# A Nanobody on a Leucine-Rich Repeat Surface

The target was a leucine-rich repeat variant from Serratia: MINSAKEFITLRESDNPDDYHRAIHEDIHADVWDDVIDNHPDMKVWIIANKNVPLRILKKLVNDQNKDVRFSIAMKRKLDFDLFDKLASDEDYSVRLCIARNKKVPTEILKKLSNDHEETIREVANQKLGN

The binder was a nanobody, and the parent sequence at the outset was: QVKLEESGGGLVQAGGSLRLSCAASERDLFRGITAWFRQAPGAEREFVAVISWILGTTYYADSVKGRFTISRDNAKVTVYLQMNNLKREDTAVYFCAVTYNDDLEPKEDDVDYWGQGTQVTVSS

Modelled complex:
Amino acid sequence: MINSAKEFITLRESDNPDDYHRAIHEDIHADVWDDVIDNHPDMKVWIIANKNVPLRILKKLVNDQNKDVRFSIAMKRKLDFDLFDKLASDEDYSVRLCIARNKKVPTEILKKLSNDHEETIREVANQKLGN
Amino acid sequence: QVKLEESGGGLVQAGGSLRLSCAASERDLFRGITAWFRQAPGAEREFVAVISWILGTTYYADSVKGRFTISRDNAKVTVYLQMNNLKREDTAVYFCAVTYNDDLEPKEDDVDYWGQGTQVTVSS
């Protein structure tokens, strides 16, 4: 278990692949999520990459100004409907395309994306819908 | 149309080197995970190397670790595979792949876009 923001950052900055794997796969103590987000904004994409990231953290970050943060959220399989819906309306083309490609995307969200103004997104959505 | 094009394949002597390139038709195509796969004659396609665009981290199959290096050039929208100390067992068609799954050992079924492949042949 990762017990501090300092420990998490040390693992991320390590050259050792085992430390990288710990940062991605280990549980993180409840207080550490908010500490990283609030005090270490450059680590937001890394904290999202952790497989145990809570939905509440994804929801806190879904409106982040940095599109790489939003894109990192869009890659997660554990999104709920509200997160899918929000990210499917994202201003960034690659975020919306990532949602269309997401293996857990709900059918209702694919129907929304089948009307996207970008042709590539419409094509992916329609292919998955069987259209 | 979204497109990946591999280049840099060819015939090389054992112990030699080649550098493969993968160019994307769109910059945003590489924002996810980019990987190299290879397929030897009569074999299934297997994972070789991966780079995460956002995290900047790399991962390698055990068979190529220490000999192959995956890298990227943001300005040229290109991903490279530097292959050193080539062995006959490295003979295969090499494929560039992009996935929007955040798994650093992507499976063939998780790939969203494939290139056409480039042949690498290692002779004695």
């Amino acid at each position: 278990m990762i017990n501090s923001a300092k420990e998490f950052i040390t693992l991320r900055e390590s050259d050792n692949p085992d430390d990288y794997h710990r940062a991605i796969h280990e549980d993180i103590h409840a207080d550490v999520w908010d500490d990283v987000i609030d005090n270490h904004p450059d680590m937001k994409v890394w904290i999202i990459a952790n497989k145990n990231v809570p939905l509440r953290i994804l929801k806190k970050l879904v409106n982040d100004q940095n599109k790489d943060v939003r894109f990192s959220i869009a890659m997660k399989r554990k999104l709920d409907f509200d997160l899918f819906d929000k990210l499917a309306s994202d201003e960034d083309y690659s975020v919306r395309l990532c949602i269309a490609r997401n293996k857990k995307v709900p059918t209702e969200i694919l129907k929304k994306l089948s009307n996207d103004h970008e042709e590539t997104i419409r094509e992916v959505a329609n292919q998955k819908l069987g259209n | 149309q979204v497109k990946l094009e591999e280049s840099g394949g060819g015939l090389v002597q054992a112990g030699g080197s080649l550098r493969l390139s993968c160019a994307a038709s769109e910059r945003d195509l590489f924002r996810g995970i980019t990987a190299w796969f290879r397929q030897a004659p009569g074999a299934e396609r297997e994972f070789v190397a991966v780079i995460s665009w956002i995290l900047g981290t790399t991962y390698y199959a055990d068979s190529v670790k220490g000999r192959f290096t995956i890298s990227r050039d943001n300005a040229k929208v290109t991903v490279y595979l530097q292959m050193n100390n080539l062995k006959r067992e490295d003979t295969a068609v090499y494929f560039c792949a992009v996935t929007y799954n955040d798994d650093l050992e992507p499976k063939e079924d998780d790939v969203d876009y494939w290139g056409q492949g480039t042949q690498v042949t290692v002779s004695s």

Residues are numbered sequentially along each chain as shown, not by an antibody scheme. The structures and the outcomes are both computed, not measured: every effect reported here rests on how a structure prediction model rated the interface.

The site lay across neighboring helices of the target and the loops joining them. It offered greasy and aromatic side chains (Tyr20, Val45, Trp46, Phe71, Met75) beside many positive ones (Lys51, Lys76, Arg77, Arg101, Lys103), with Asp68 as an acidic exception. In the starting model, the binder's CDR1 reached Asp68, Phe71, Tyr93 and Ser94. Ile54, Leu55 and Thr57 of CDR2 covered the patch around Val45 and Trp46, and the long CDR3 lay along the positive stretch.

## 1. Thr99Pro with Asp102Asn

Both replacements were in CDR3. Thr99 had no steady contact with the target, whereas the binder's Asp102 formed salt bridges with Lys51 and Lys76 and packed against Met75. The pair came out ahead in the prediction and became the parent sequence. Pro99 now made a backbone hydrogen bond to the target's Arg101, and the binder's Asn102 kept Met75 but lost both salt bridges. Tyr100 next door shifted from Cys98 and Arg101 to Arg77 and Lys103. Proline's rigidity may have helped to set the loop, but this round alone could not divide the credit.

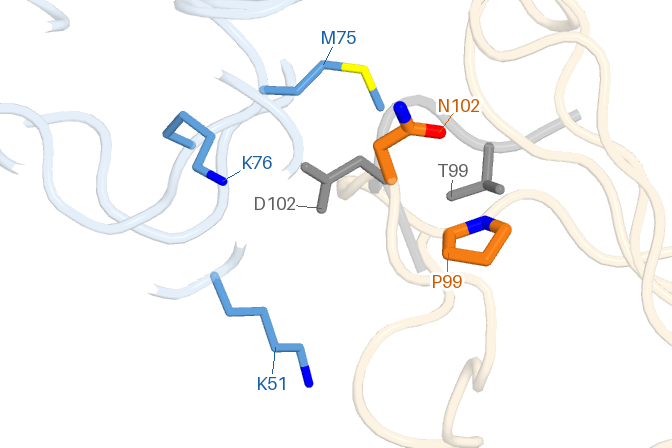
Thr99Pro and Asp102Asn in close-up: old side chains gray, new ones orange, and the target's Lys51, Met75 and Lys76 blue. Dashes in these pictures mark polar contacts in a single prediction; some don't hold up in repeat predictions, and the text doesn't count them.

## 2. Tyr59Phe

Tyr59, in CDR2, made only slight contact with the target's His21. The replacement took away its hydroxyl and kept the ring. Predicted affinity was essentially unchanged, and the parent sequence stood. Phe59 rested on the target's Pro17 instead, so the hydroxyl probably contributed little here.

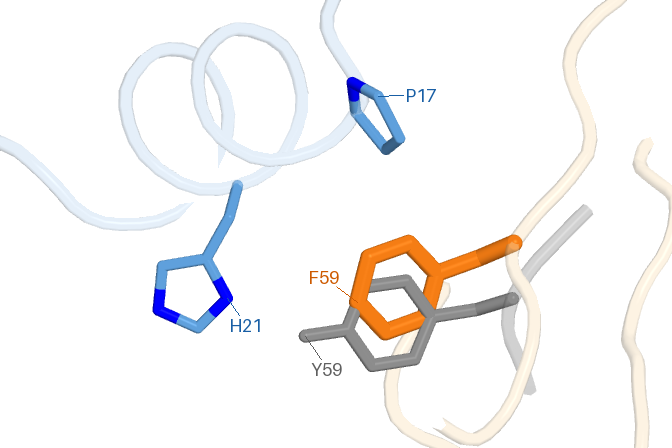
Tyr59Phe in close-up, with the target's Pro17 and His21.

## 3. Gly32Thr with Thr57Asn

Gly32, in CDR1, sat close to the target's Phe71 and Met75 without much contact. Thr57, in CDR2, packed against Tyr20 and Trp46. Together the two replacements were expected to reduce affinity severely, and they were dropped. The model no longer placed the binder with confidence, so there were no new contacts to interpret. Added bulk at position 32 and a more polar side chain at 57 are both plausible causes, and the round did not separate them.

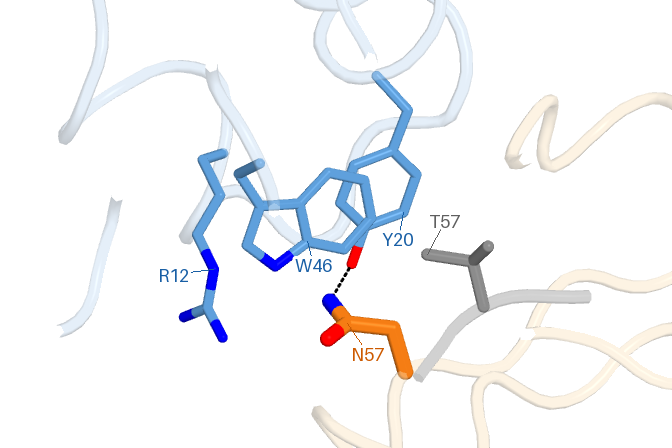
Thr57Asn in close-up, with the target's Arg12, Tyr20 and Trp46.

## 4. Asn101Lys

Asn101, near the tip of CDR3, lightly touched the target's Met75 and Arg77. The replacement put a long, positively charged side chain there. It came out far behind the parent sequence and was not kept. Again the prediction gave no dependable placement. A likely reason is charge: the target is already positive here, with Lys76 and Arg77 close by.

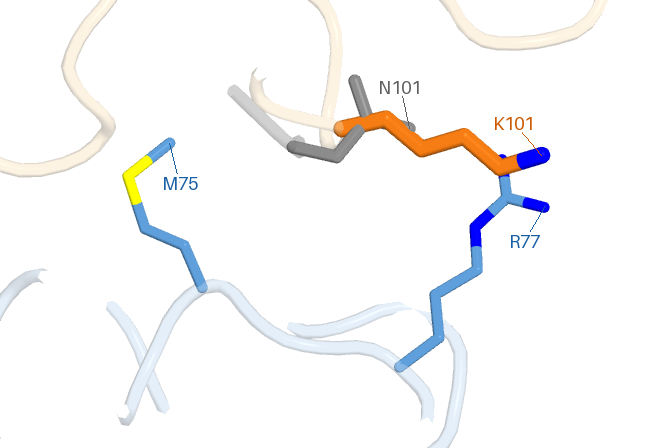
Asn101Lys, laid onto the earlier design's pose, with the target's Met75 and Arg77.

## 5. Asn102Asp

This replacement restored the original aspartate at position 102 while Pro99 stayed in place. The binder's Asn102 had been packing on Met75. The change was expected to enhance affinity, and it was carried forward. Asp102 held on to Met75 and regained a salt bridge with the target's Lys76, though Thr57 lost its packing on Trp46. A negative charge facing lysine is the simplest explanation. The new parent sequence differed from the starting one only by Pro99, so the prediction now credited that proline on its own.

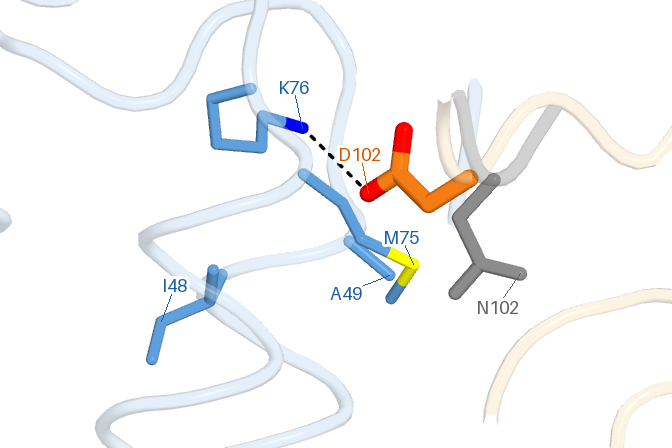
Asn102Asp in close-up, with the target's Ile48, Ala49, Met75 and Lys76.

## 6. Arg27Gln

Arg27, in CDR1, had no steady contact with the target. Glutamine kept the side chain polar but removed its charge. The variant nevertheless came out behind in the prediction, and Arg27 was retained. Gln27 made no steady contact either, so the contacts do not explain the loss.

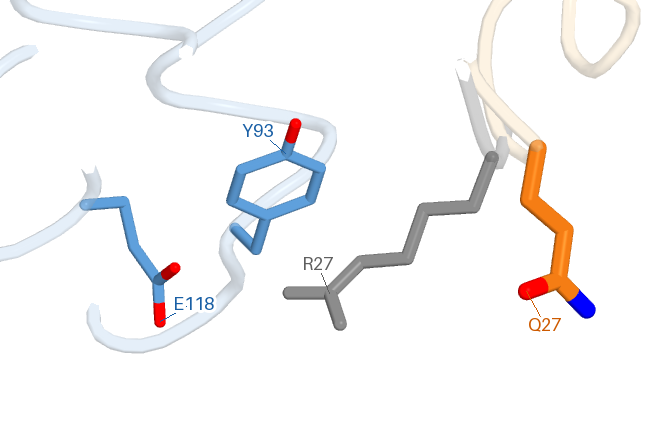
Arg27Gln in close-up, with the target's Tyr93 and Glu118.

## 7. Gly32Ile with Tyr100Phe

Gly32 was still only brushing Phe71 and Met75. Tyr100, in CDR3, packed on the target's Arg77, Asn102 and Lys103. With both replaced, a large drop in affinity was predicted, and neither change was kept. Ile32 did pack on Phe71 and Met75, while Phe100 moved to Met75, Cys98, Arg101 and Asn102 of the target. Pro99 lost its backbone hydrogen bond to Arg101. More greasy contact evidently did not compensate, perhaps because the added bulk at position 32 disturbed the fit.

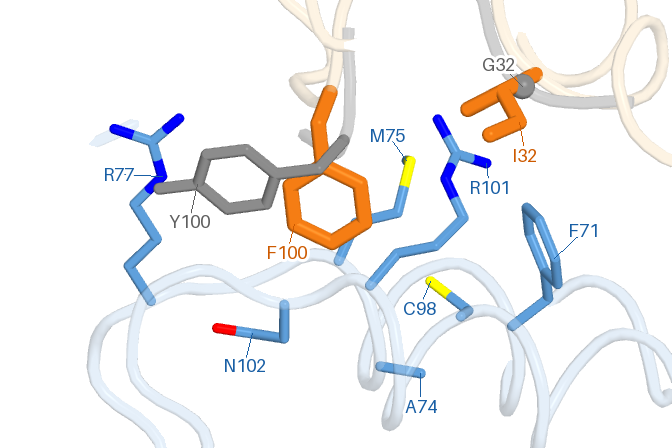
Gly32Ile and Tyr100Phe in close-up, with the target's Phe71, Ala74, Met75, Arg77, Cys98, Arg101 and Asn102.

## 8. Leu29Val with Tyr59Trp

Leu29, in CDR1, packed against the target's Arg101, and Tyr59 lay loosely near His21. One replacement shortened a greasy side chain and the other enlarged an aromatic one. The pair was expected to reduce affinity, so the parent sequence remained. Trp59 packed on His21, but Val29 had no steady contact. The shorter side chain may simply have been unable to reach, although the pairing leaves the cause open.

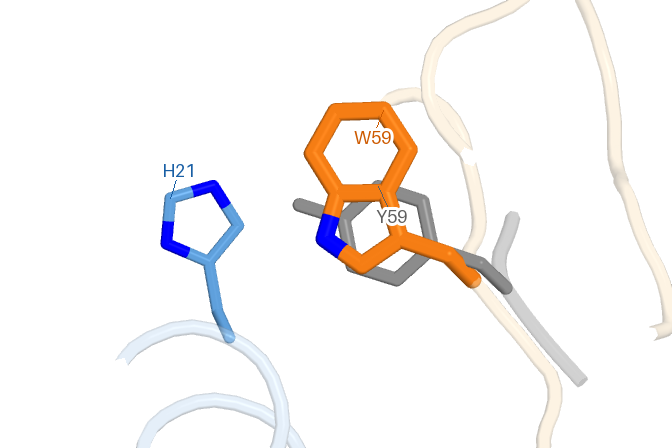
Tyr59Trp in close-up, with the target's His21.

## 9. Leu29Trp

The same leucine, still packed on Arg101, was now replaced by a much larger aromatic residue. This version also came out behind in the prediction and was set aside. Trp29 covered both Leu97 and Arg101 of the target, but CDR3 paid for it: Pro99 lost its backbone hydrogen bond to Arg101, and the binder's Asp112 lost its salt bridge with the same arginine. The likeliest reading is that tryptophan was too bulky for this spot.

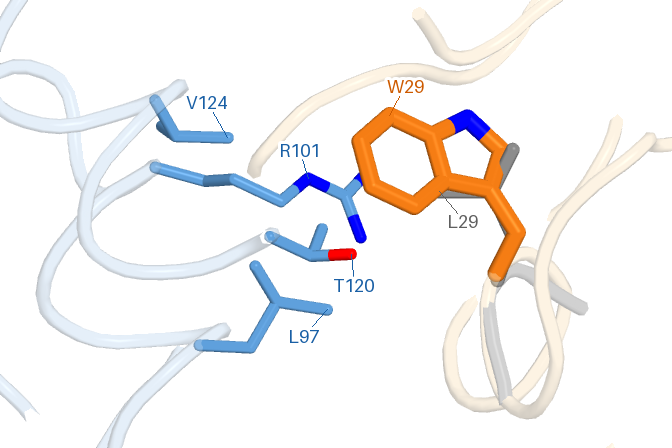
Leu29Trp in close-up, with the target's Leu97, Arg101, Thr120 and Val124.

## 10. Asp109Glu

Asp109, in CDR3, held the target's Lys103 through a backbone hydrogen bond. Glutamate lengthened the side chain and kept its charge. The prediction barely distinguished the two, and Asp109 stayed. Glu109 only grazed Lys103, without the backbone bond, which suggests that this contact carried little weight.

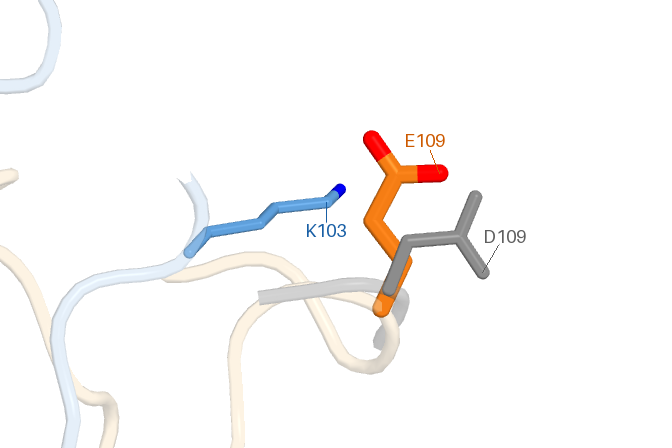
Asp109Glu in close-up, with the target's Lys103.

## 11. Asp102Ser with Leu104Tyr

The binder's Asp102 packed on Met75 and paired with Lys76, while Leu104, also in CDR3, packed on the target's Ile24. Replacing both was expected to weaken binding greatly, and the parent sequence was kept. Ser102 hardly met Met75 and had no charge to offer Lys76. Tyr104 turned to Tyr20, and the binder's Glu105 lost a hydrogen bond to His21. The missing negative charge is a probable contributor, but the share due to Tyr104 is unknown.

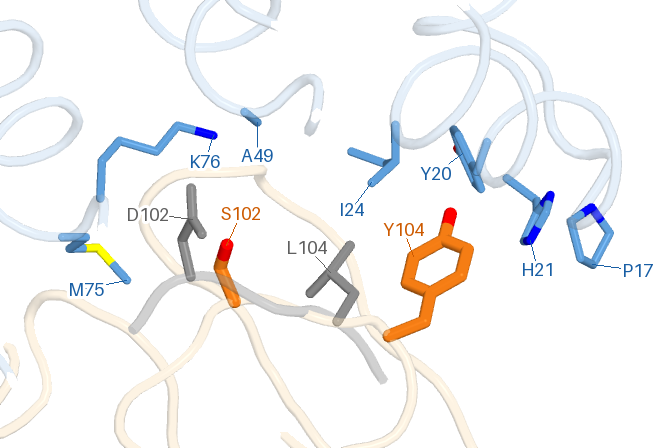
Asp102Ser and Leu104Tyr in close-up, with the target's Pro17, Tyr20, His21, Ile24, Ala49, Met75 and Lys76.

## 12. Glu26Asn with Val111Gln

Glu26, in CDR1, hydrogen-bonded to the target's Tyr93 and Thr120. Val111, in CDR3, had no steady contact. The double replacement fell far behind in the prediction and was discarded. Asn26 kept Tyr93 but lost Thr120, and Gln111 still touched nothing steadily. The shorter side chain at 26 may explain the lost contact, but the round cannot say which replacement did the damage.

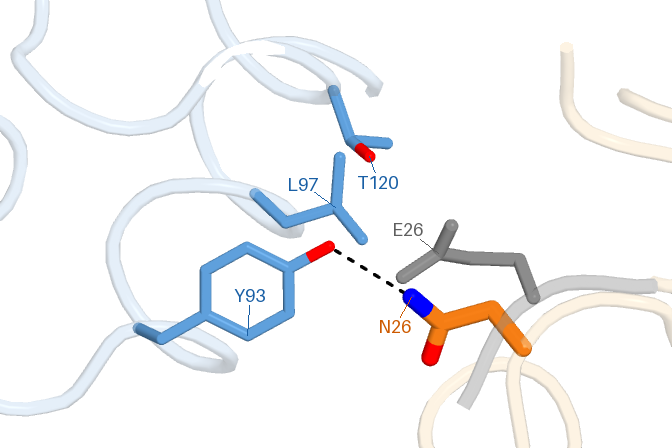
Glu26Asn in close-up, with the target's Tyr93, Leu97 and Thr120.

## 13. Tyr100Trp

Tyr100 packed on Arg77, Asn102 and Lys103 of the target. Tryptophan exchanged its phenol for a larger aromatic ring system. The variant was expected to enhance affinity and became the parent sequence. Trp100 kept all three contacts and added Lys76 and Arg101. A broad aromatic surface packs well against the long side chains of lysine and arginine, which probably accounts for the gain.

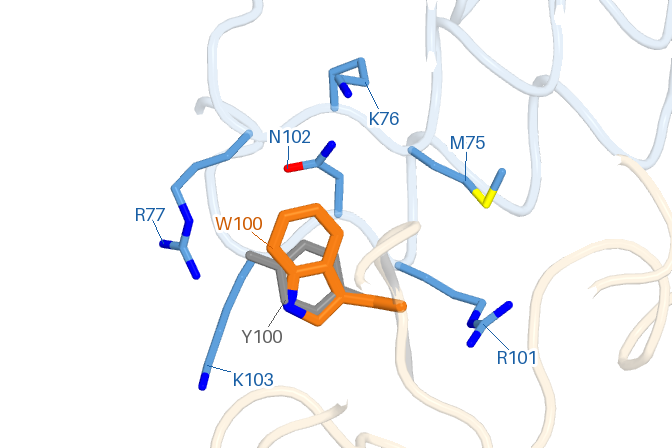
Tyr100Trp in close-up, with the target's Met75, Lys76, Arg77, Arg101, Asn102 and Lys103.

## 14. Asn101Val

With Trp100 beside it, Asn101 only skimmed the target's Met75. Valine offered a greasy side chain of similar size. Predicted affinity fell, and Asn101 was retained. Val101 packed on Arg77, yet that contact brought no benefit. Losing a polar side chain in such charged surroundings may be the reason.

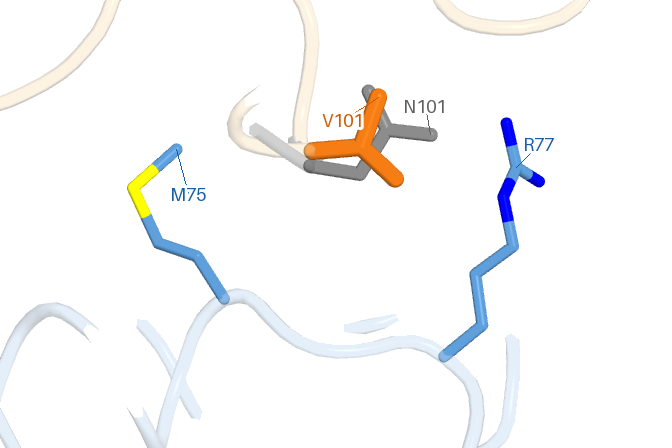
Asn101Val in close-up, with the target's Met75 and Arg77.

## 15. Asp109Gly

Asp109 again made its backbone hydrogen bond to Lys103. Glycine removed the side chain altogether. The outcome was level with the parent sequence, which did not change. Gly109 made the same backbone bond, as might be expected of a contact that needs no side chain.

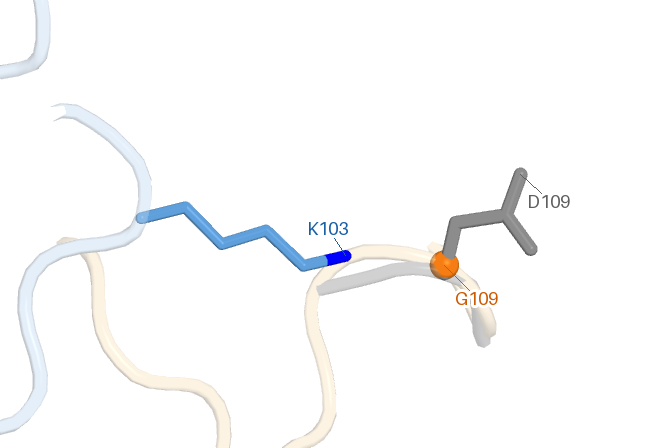
Asp109Gly in close-up, with the target's Lys103.

## 16. Asp109Met

Here the aspartate, with the same backbone bond to Lys103, gave way to a long, uncharged, greasy residue. No meaningful difference was predicted, and Asp109 remained. Met109 preserved the backbone bond, so neither charge nor polarity seemed to matter much at this position.

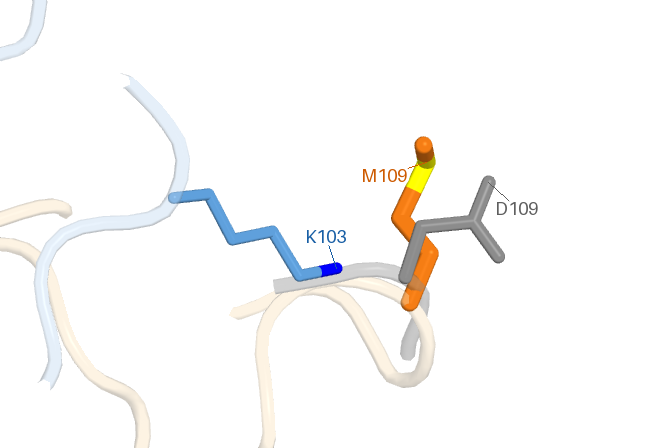
Asp109Met in close-up, with the target's Lys103.

## 17. Gly32Gln

Gly32, lightly touching Phe71 and Met75, was replaced by a long polar residue, this time alone. A steep loss of affinity was predicted, and the glycine stayed. Gln32 packed on both target residues, while the binder's Asp102 lost its packing on Lys76. Size is the likely problem, since this side chain gained contacts and still fell far behind.

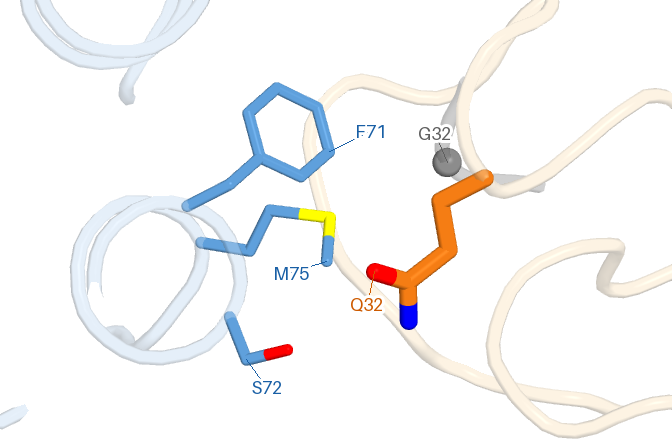
Gly32Gln in close-up, with the target's Phe71, Ser72 and Met75.

## 18. Asp109Gln

Asp109 was replaced by a neutral, polar side chain, with the backbone bond to Lys103 as the contact at stake. The prediction showed no real change, and the parent sequence stood. Gln109 kept that bond, and Leu55 gained a backbone hydrogen bond to the target's Arg12. Neither altered the overall picture.

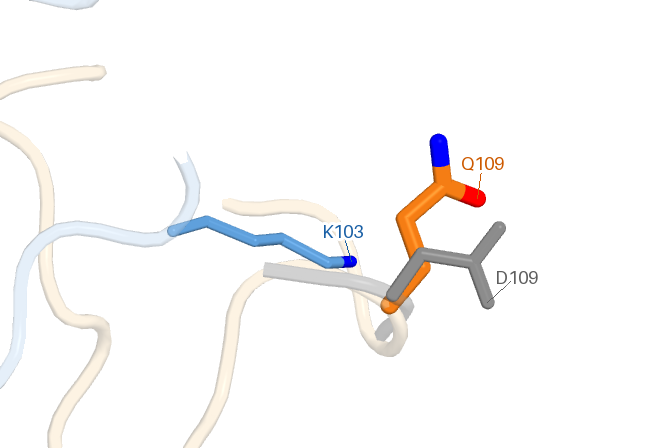
Asp109Gln in close-up, with the target's Lys103.

The best design overall was therefore the parent sequence from round 13, with Thr99Pro and Tyr100Trp as its only differences from the start. It came out far ahead of the starting design in the prediction: QVKLEESGGGLVQAGGSLRLSCAASERDLFRGITAWFRQAPGAEREFVAVISWILGTTYYADSVKGRFTISRDNAKVTVYLQMNNLKREDTAVYFCAVPWNDDLEPKEDDVDYWGQGTQVTVSS

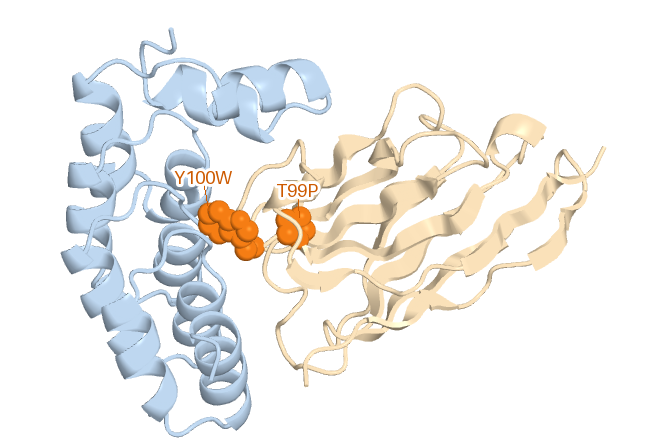
The whole final complex, with the target pale blue, the binder pale orange, and the side chains that differ from the start as orange spheres.

## What this target wants from a binder

The predictions favor a CDR3 that meets the target's positive stretch with aromatic surface and negative charge. Position 100 favored tryptophan over tyrosine, position 102 favored aspartate over asparagine, and position 99 favored proline. Position 101 favored asparagine, since both lysine and valine fell behind.

In CDR1, position 32 favored glycine. Glutamine alone was heavily penalized, and threonine and isoleucine fared no better in company with other replacements. Leucine suited position 29 better than tryptophan, and probably better than valine. Arginine was preferred at 27 for reasons the contacts do not show. Glu26 looks worth keeping, though it was tested only alongside another change.

Ile54 and Leu55 on the greasy patch, and Arg31 beside Asp68, held steady contacts in the final model but were never replaced, so their importance is inferred. Thr57 and Leu104 were changed only in pairs. Position 109 tolerated every side chain tried, and 59 accepted phenylalanine, which makes both reasonable places to vary for other purposes.

The predictions advise against added positive charge at the tip of CDR3, bulk at position 32, and judging a replacement by the contacts it gains: several variants touched more of the target and still came out behind.